Designing a nanobody against 5-hydroxyisourate hydrolase

The surface covered by this nanobody is a largely hydrophobic stretch of beta strand, with neighboring strands and a loop, on 5-hydroxyisourate hydrolase from Candidatus Kentron sp. LFY. An exposed strand can offer a binder both side chains to pack against and backbone groups to hydrogen-bond with. All structures and outcomes here come from a structural model, so they are plausible predictions that no measurement has confirmed.

Target sequence: MMNISVHILDMADGRGATEVPIRLEREISPGQSIVVFVGITLPDGRRMDLLPKKAPMGIYRMIIDSGAYFARRDIVARFPRILITFRADQDVNYHLPVYIGPHAFQTYRGS

Starting nanobody: QVQLQESGGGLVQAGGSLRLSCTASGRTSSIEAMGWFRQAPGKEREFVATVYFIFDYTDYADSVKGRFTISRDNAKNTVYLQMNSLKPEDTAVYYCAAGGRGGSRYEESYDYWGQGTQVTVSS

The predicted pose of the binder on its target:
Amino acid sequence: MMNISVHILDMADGRGATEVPIRLEREISPGQSIVVFVGITLPDGRRMDLLPKKAPMGIYRMIIDSGAYFARRDIVARFPRILITFRADQDVNYHLPVYIGPHAFQTYRGS
Amino acid sequence: QVQLQESGGGLVQAGGSLRLSCTASGRTSSIEAMGWFRQAPGKEREFVATVYFIFDYTDYADSVKGRFTISRDNAKNTVYLQMNSLKPEDTAVYYCAAGGRGGSRYEESYDYWGQGTQVTVSS
């Protein structure tokens, strides 16, 4: 069953970035998307099973409010929001690891 | 468990307004979103609006955008649906839903559901 998970890590200490606001959207037509999931990361920086059981394949966008996370730590992040667009076109779990810092971020397909 | 209690439904003429409310009780600290769905006779239940507790971010079905407004009060346990410029097509049973794992336009995101309140819009 296709699904999506995310793990956000703080570059500074290697720990999960807790309570990071995230939004997942799916593109439904040119210029139009729908909200699929909105929530926060758990204490370990993870959020699992972001899709409903019959979610369509397609193009998804993860929006990560890195700015809110760093503002709680009295840090002004250079990247207040991180947007990652990816294709979900196979019946697998798409795990999205994201490392965040005030001046950098990194992601890749973890699975 | 979470219990949801809806109120505010009724009969209204086309062009009129109604305000629905939904109050959550029980283990409400885990709720991350609350929203409204509706079901007209002979149709499947459809998404109307959701408010997400993180940013007070709101999402609306295209058919109600600009006419309906979802909001929640500072107590965090009650959401409202202000329905303006009502049309006969808005006639349905309106269900409040709450999600402990976030929320979305999909019914599967919501763990708790109210009993529904009837809204009837006459021409």
């Amino acid at each position: 069953m296709m699904n999506i998970s995310v793990h956000i890590l703080d570059m500074a200490d290697g720990r999960g970035a807790t309570e990071v606001p995230i939004r997942l959207e799916r593109e439904i037509s040119p210029g139009q998307s729908i909200v699929v999931f909105v929530g926060i990361t758990l204490p370990d920086g993870r959020r699992m099973d972001l899709l409903p059981k019959k979610a369509p394949m397609g193009i998804y966008r993860m929006i990560i409010d890195s700015g809110a996370y760093f503002a709680r730590r009295d840090i002004v992040a250079r990247f207040p929001r991180i947007l990652i667009t990816f294709r979900a076109d196979q019946d697998v779990n798409y795990h999205l690891p994201v490392y965040i810092g005030p001046h950098a971020f990194q992601t890749y397909r973890g699975s | 468990q979470v219990q949801l209690q809806e109120s505010g439904g009724g009969l209204v003429q086309a062009g009129g307004s109604l305000r629905l409310s939904c109050t959550a009780s029980g283990r409400t600290s885990s709720i991350e979103a609350m929203g409204w769905f509706r079901q007209a006779p002979g149709k499947e239940r459809e998404f109307v609006a959701t408010v997400y507790f993180i940013f007070d971010y709101t999402d609306y079905a295209d058919s109600v955008k600009g006419r309906f407004t979802i909001s929640r009060d500072n107590a965090k346990n009650t959401v409202y649906l202000q329905m303006n410029s009502l049309k006969p097509e808005d006639t349905a049973v309106y269900y409040c839903a709450a999600g402990g794992r976030g929320g979305s336009r999909y019914e599967e995101s919501y763990d708790y559901w109210g009993q529904g309140t009837q809204v009837t819009v006459s021409s």

Numbering runs sequentially along each chain, without an antibody scheme. Of the nanobody's three binding loops, CDR1 supplies a salt bridge from Glu32 to target Arg47, CDR2 covers the area around target Pro21 and Val38, and CDR3 follows the strand and reaches target Pro52. Each design is made from the best one so far, called the reference, and compared with it.

We begin with Y57F/G100R. Tyr57 in CDR2 rests on target Val35, while Gly100 in CDR3 has no lasting contact. The pair is predicted to be advantageous and becomes the reference. Phe57 still meets target Val35, Arg100 finds no steady partner, and binder Ser104 loses a hydrogen bond to the target backbone. These contacts do not explain the gain.

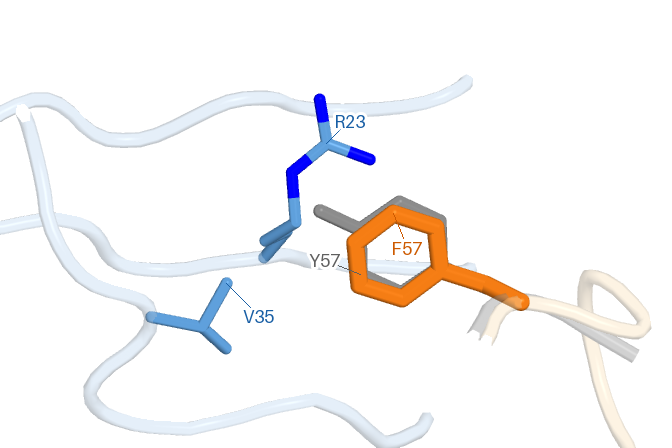
Y57F beside target Arg23 and Val35, with the old side chain gray, the new one orange and target residues blue. In every panel, a dashed line is a polar contact in that particular model; the text goes by what most predictions agree on, which may be fewer bonds.

G103E/Y106F changes two CDR3 residues. Gly103 shares a backbone hydrogen bond with target Val38, and Tyr106 lies against target Val36 and Pro52. Computed binding goes down sharply, and the pair is dropped. The model cannot place this nanobody reliably. Crowding by glutamate or loss of the tyrosine hydroxyl could be responsible.

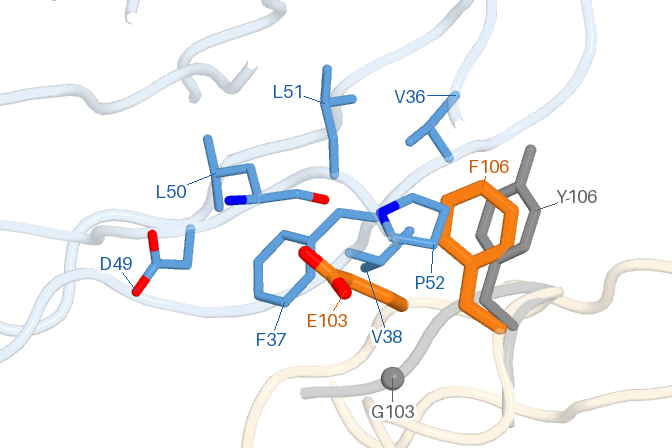
G103E/Y106F laid onto the earlier design's pose, near target Val36, Val38 and Pro52.

Y52N replaces the CDR2 tyrosine that leans on target Val38. The calculation strongly disfavors it, so Tyr52 stays. No dependable pose emerges, perhaps because a small polar amide cannot replace the ring's packing in this setting.

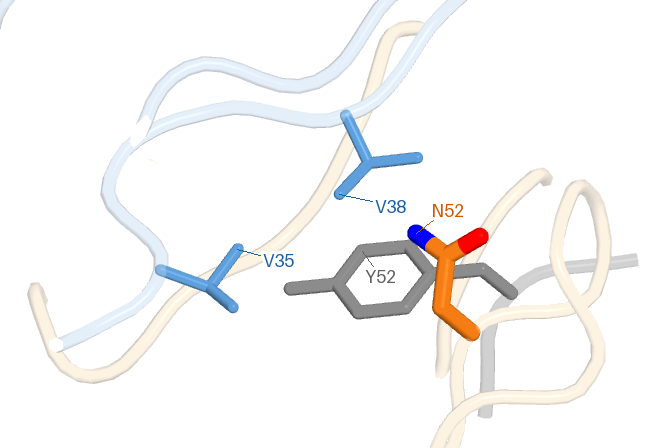
Y52N with target Val35 and Val38.

S109Q lengthens a CDR3 serine that has no stable contact with the target. It is expected to enhance affinity and is carried forward. Gln109 packs against target Phe37 and hydrogen-bonds to the backbone of target Asp49, while binder Phe57 picks up target Val38. The longer side chain probably spans a gap that serine cannot.

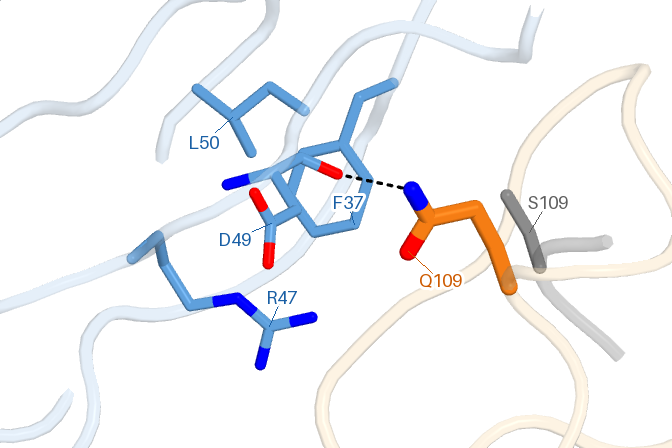
S109Q with target Phe37, Arg47, Asp49 and Leu50.

S104V alters a CDR3 serine that only grazes target Val36 and Phe37. Computed binding goes up, and valine joins the reference. It sits against both residues and target Val38. Being hydrophobic and beta-branched, valine likely suits both the nonpolar surface and an extended backbone. Elsewhere, binder Glu32 regains its salt bridge to target Arg47, and CDR2 contacts rearrange.

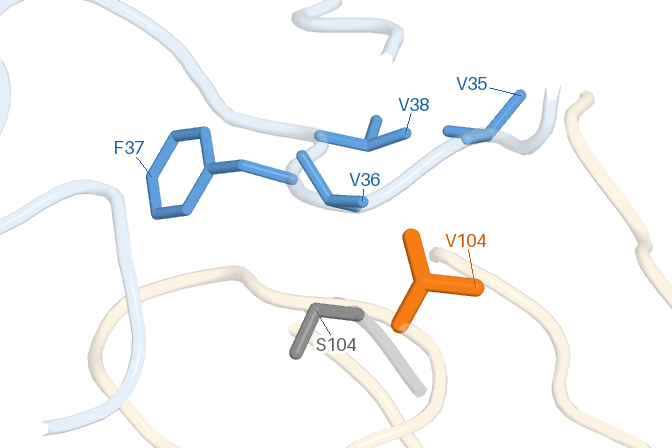
S104V along target Val35, Val36, Phe37 and Val38.

Y52N is now made in this reference, where Tyr52 covers target Val38 and Gly39 and hydrogen-bonds to the backbone of target Ile40. The mutation is predicted to be very damaging and is not kept. Asn52 touches target Val38 and bonds to its backbone, but binder Gly103 loses its own bond there, and binder Phe55 leaves target Ile40. The shorter residue seems to support its present neighbors less well.

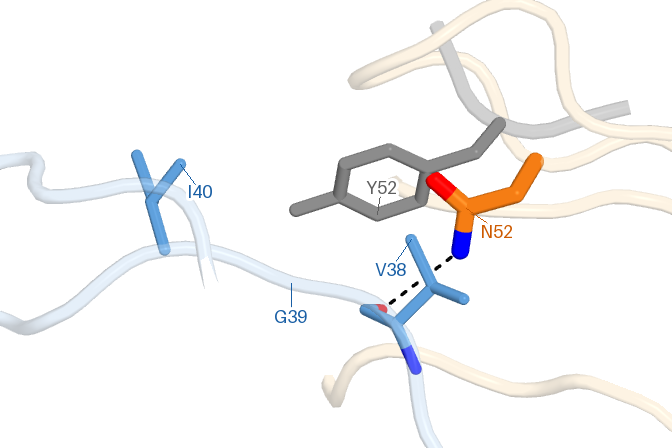
Y52N with target Val38, Gly39 and Ile40.

Y52N/F55V/R105Y combines that mutation with two others. Tyr52 has the contacts just described, Phe55 in CDR2 touches target Pro21, Val38 and Ile40, and Arg105 in CDR3 brushes target Ile34 and Val35. This design is far superior by the score and becomes the reference. Asn52 meets target Val38, Val55 covers target Val38 and Gly39, and Tyr105 packs against target Ile34 while pairing its backbone with target Val35.

Binder Arg101 also shifts toward target Phe37 and Asp49, and binder Gly103 gives up its backbone bond. One reading is that a slimmer CDR2 and a new aromatic residue let CDR3 settle differently along the strand. No single mutation can be credited from this design, but one that is disfavored alone can evidently belong to a favored combination.

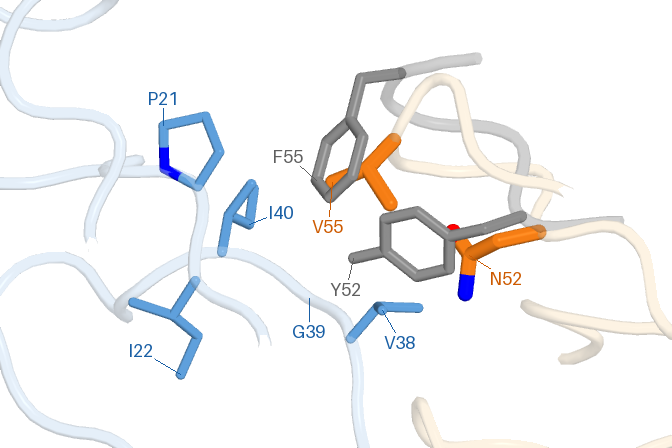
F55V and Y52N near target Pro21, Val38, Gly39 and Ile40.

I54V/Y105W/Y106I involves CDR2 and CDR3. Ile54 touches target Ile40, and Tyr105 engages target Ile34 and Val35. Tyr106 now hydrogen-bonds to target Arg26 and nestles among target Ile34, Val36, Pro52 and Pro56. The mutations are expected to reduce affinity greatly and are discarded. Val54 and Trp105 keep similar partners, but Ile106 reaches only target Val36 and Pro52, and binder Gly102 and Val104 lose their backbone bonds to the strand. Removing the ring at 106 is a plausible cause, though it is not isolated here.

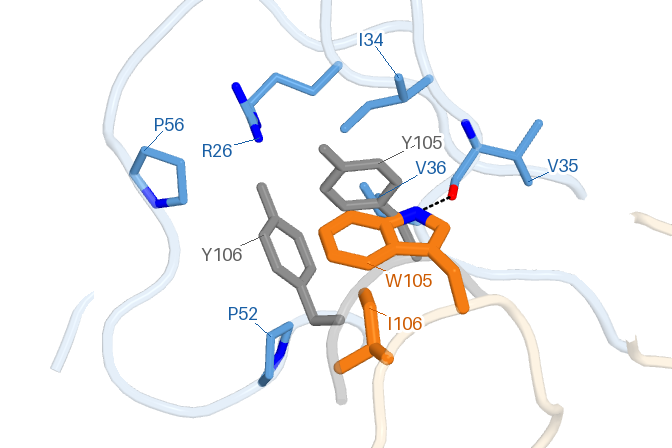
Y106I and Y105W among target Arg26, Ile34, Val36, Pro52 and Pro56.

R101V removes a CDR3 arginine that lies against target Phe37 and Asp49 and hydrogen-bonds to the backbone of target Met48 and Asp49, close to the like charge of target Arg47. The result is far inferior by the score, and the reference stands. Val101 retains only target Phe37, and binder Val104 loses its backbone bond. The arginine's reach and hydrogen bonds apparently outweigh any repulsion.

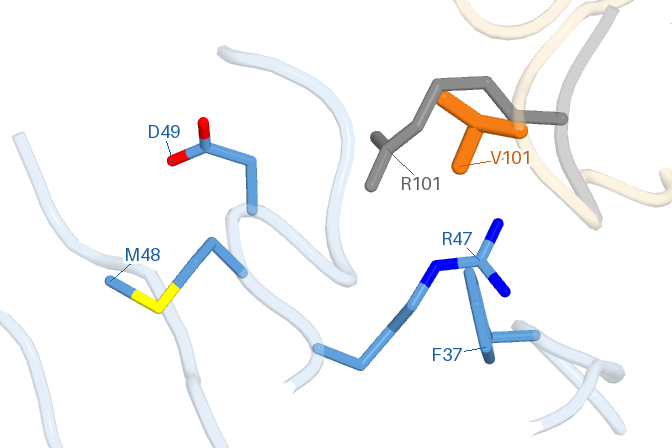
R101V with target Phe37, Arg47, Met48 and Asp49.

Y105W/Y106V exchanges the tyrosine on target Ile34 and its neighbor, which spans target Arg26 and Pro52. Computed binding falls steeply, so both tyrosines remain. Trp105 still contacts target Ile34 and Val35, whereas Val106 holds only target Pro52. Valine is probably too short for this site, although tryptophan may share the blame.

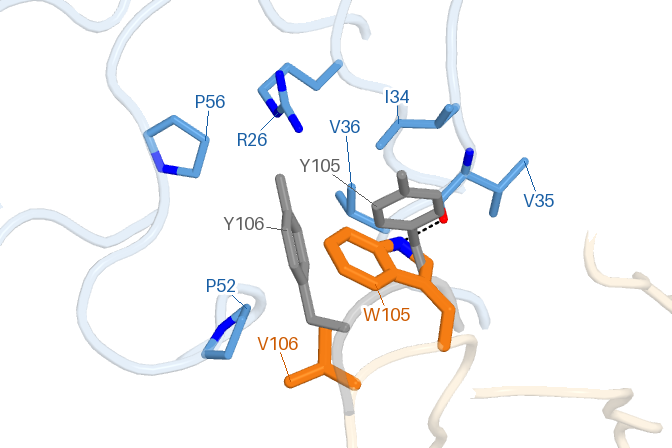
Y106V and Y105W near target Arg26, Ile34, Val35 and Pro52.

G102M/V104K acts on the middle of CDR3. Gly102 pairs its backbone with target Val38, while Val104 pairs with target Val36 and packs along target Val35 through Val38. The design is heavily disfavored by the calculation and set aside. Met102 touches target Val38 without the hydrogen bond, Lys104 merely skims target Val35, and binder Tyr105 loses its backbone pairing. Added bulk, or charge on a nonpolar surface, may lift the loop off the strand.

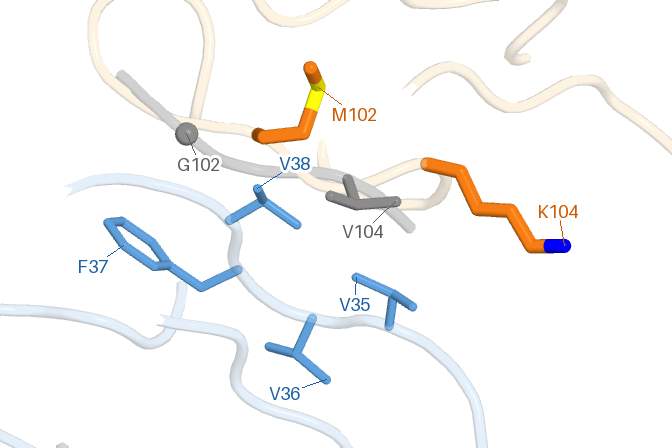
G102M/V104K along target Val35 through Val38.

G102F changes only the glycine bonded to target Val38. It is predicted to be severely damaging, and glycine is retained. With no trustworthy pose, there are no new contacts to interpret. The position may lack room for a large side chain or need backbone angles that glycine adopts most easily.

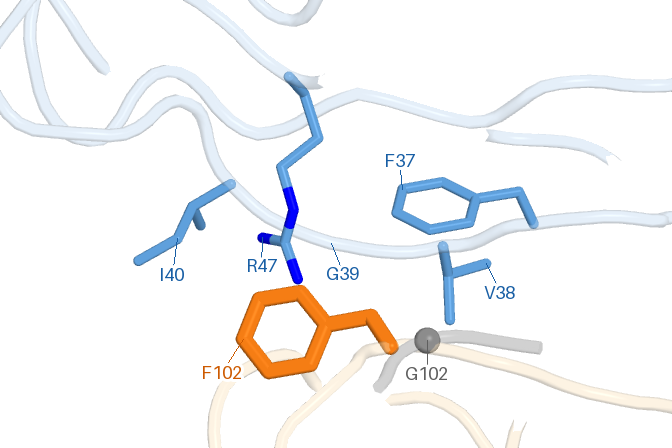
G102F near target Phe37, Val38, Ile40 and Arg47.

V55F/V104S/Y105R restores three starting residues, replacing Val55 on target Val38 and Gly39, Val104 along the strand, and Tyr105 on target Ile34. Computed binding goes far down, leaving the reference unchanged. The nanobody shifts, with Phe55 now against target Pro21, Ile22, Arg23 and Asp65. Ser104 contacts target Val36 and Phe37, Arg105 keeps only target Ile34, and binder Glu32 loses its salt bridge. Together the reversions appear to undo the close fit along the strand.

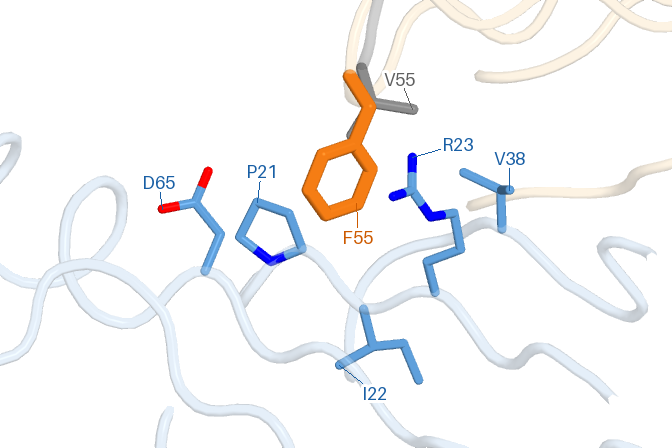
V55F with target Pro21, Ile22, Arg23 and Asp65, the old binder laid onto the new pose.

R101Y/Q109W puts aromatic rings at two CDR3 positions. Arg101 bonds to the target loop at Met48 and Asp49, and Gln109 by now touches target Pro52 and bonds to the backbone of target Val36. The design is inferior by the score and is not adopted. Trp109 keeps those contacts and adds target Phe37, Leu50 and Leu51, but Tyr101 meets only target Phe37, and binder Tyr105 loses its backbone pairing. The extra packing seemingly fails to repay the lost hydrogen bonds.

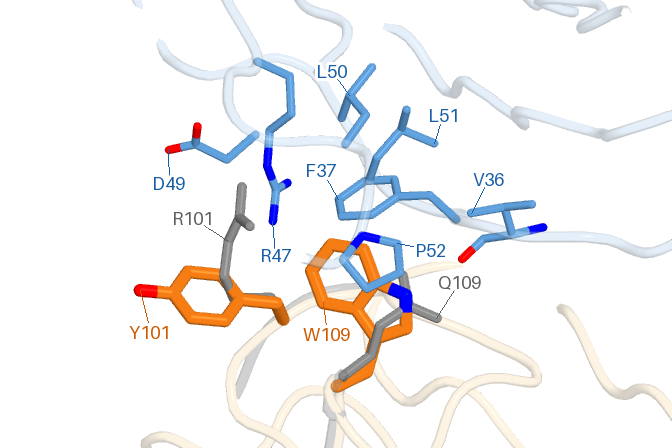
Q109W and R101Y among target Val36, Phe37, Asp49, Leu50 and Pro52.

V104F enlarges the residue lying across target Val35 through Val38. A large reduction in affinity is expected, so valine stays. The model finds no convincing placement. Hydrophobicity alone seems insufficient here, since a ring may be too bulky to let the two backbones meet.

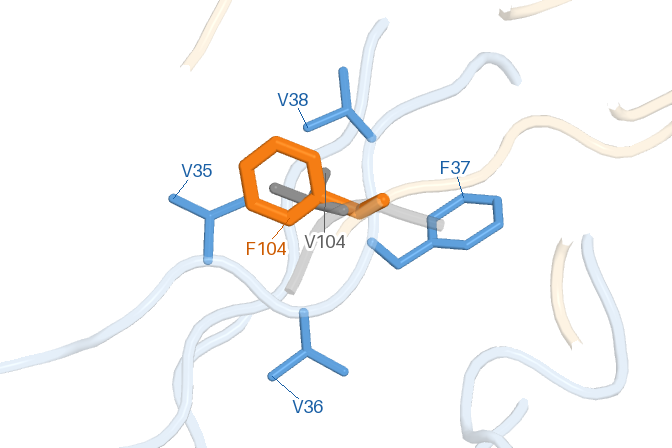
V104F beside target Val35, Val36, Phe37 and Val38.

Y106L replaces only the tyrosine that bonds to target Arg26 and contacts target Ile34, Val36, Pro52 and Pro56. The calculation disfavors it by a wide margin, and it is dropped. Leu106 touches just target Pro52, and binder Val104 loses its backbone bond. This isolates the importance of Tyr106, probably through both its ring and its hydroxyl.

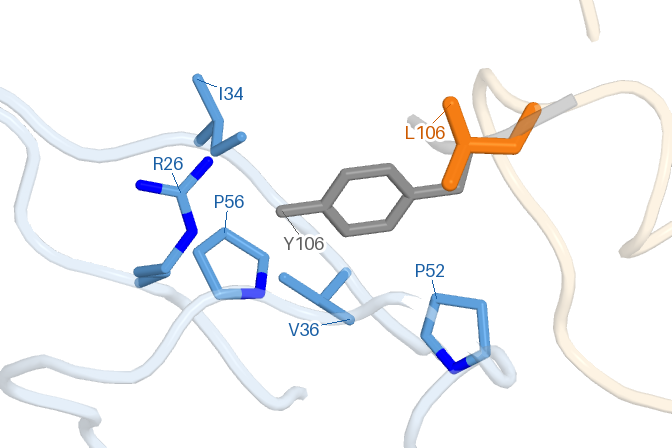
Y106L with target Arg26, Ile34, Val36, Pro52 and Pro56.

Y105R reverts the tyrosine that rests on target Ile34 and pairs with target Val35. It is predicted to be highly damaging, and the reference holds. Arg105 still reaches target Ile34, but backbone pairing disappears at binder positions 104 and 105. Tyrosine thus matters in its own right in this background, possibly by steadying the loop against the strand.

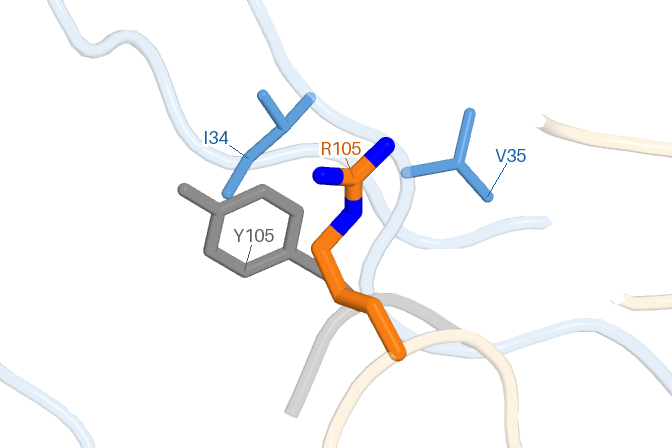
Y105R with target Ile34 and Val35.

The best design overall is Y52N/F55V/Y57F/G100R/S104V/R105Y/S109Q. It is far superior to the start by the score, and its interface is predicted with confidence.

Its sequence: QVQLQESGGGLVQAGGSLRLSCTASGRTSSIEAMGWFRQAPGKEREFVATVNFIVDFTDYADSVKGRFTISRDNAKNTVYLQMNSLKPEDTAVYYCAAGRRGGVYYEEQYDYWGQGTQVTVSS

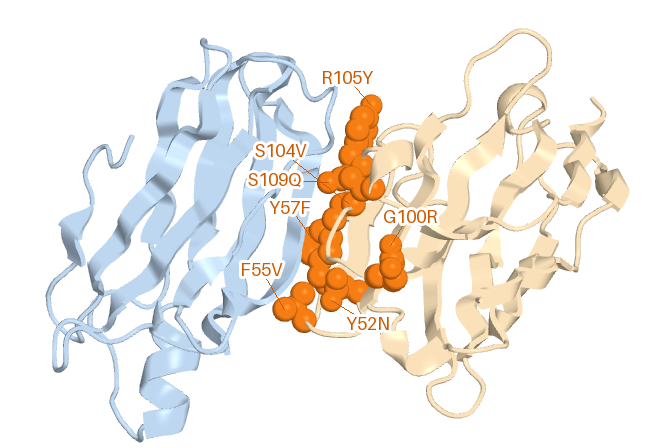
The whole final complex, with the target pale blue, the binder pale orange and side chains that differ from the start as orange spheres.

Against this target, the predictions favor a CDR3 that lies along the exposed strand, with binder Gly102, Val104 and Tyr105 pairing backbone to backbone with target Val38, Val36 and Val35. They prefer glycine at 102, a compact hydrophobic side chain at 104, and tyrosine over arginine at 105. On either side, binder Arg101 provides long-reaching hydrogen bonds to the target loop, and binder Tyr106 provides a ring for packing and a hydrogen bond to target Arg26. Glutamine is favored over serine at 109.

In CDR2, the favored combination has small Asn52 and Val55 beside hydrophobic Ile54 and Phe57, though Asn52 is favored only in company with Val55 and Tyr105. Binder Glu32 adds the salt bridge to target Arg47. The predictions argue against bulk at 102 or 104, aliphatic replacements for Tyr106, and trading the hydrogen bonds of Arg101 for hydrophobic contact.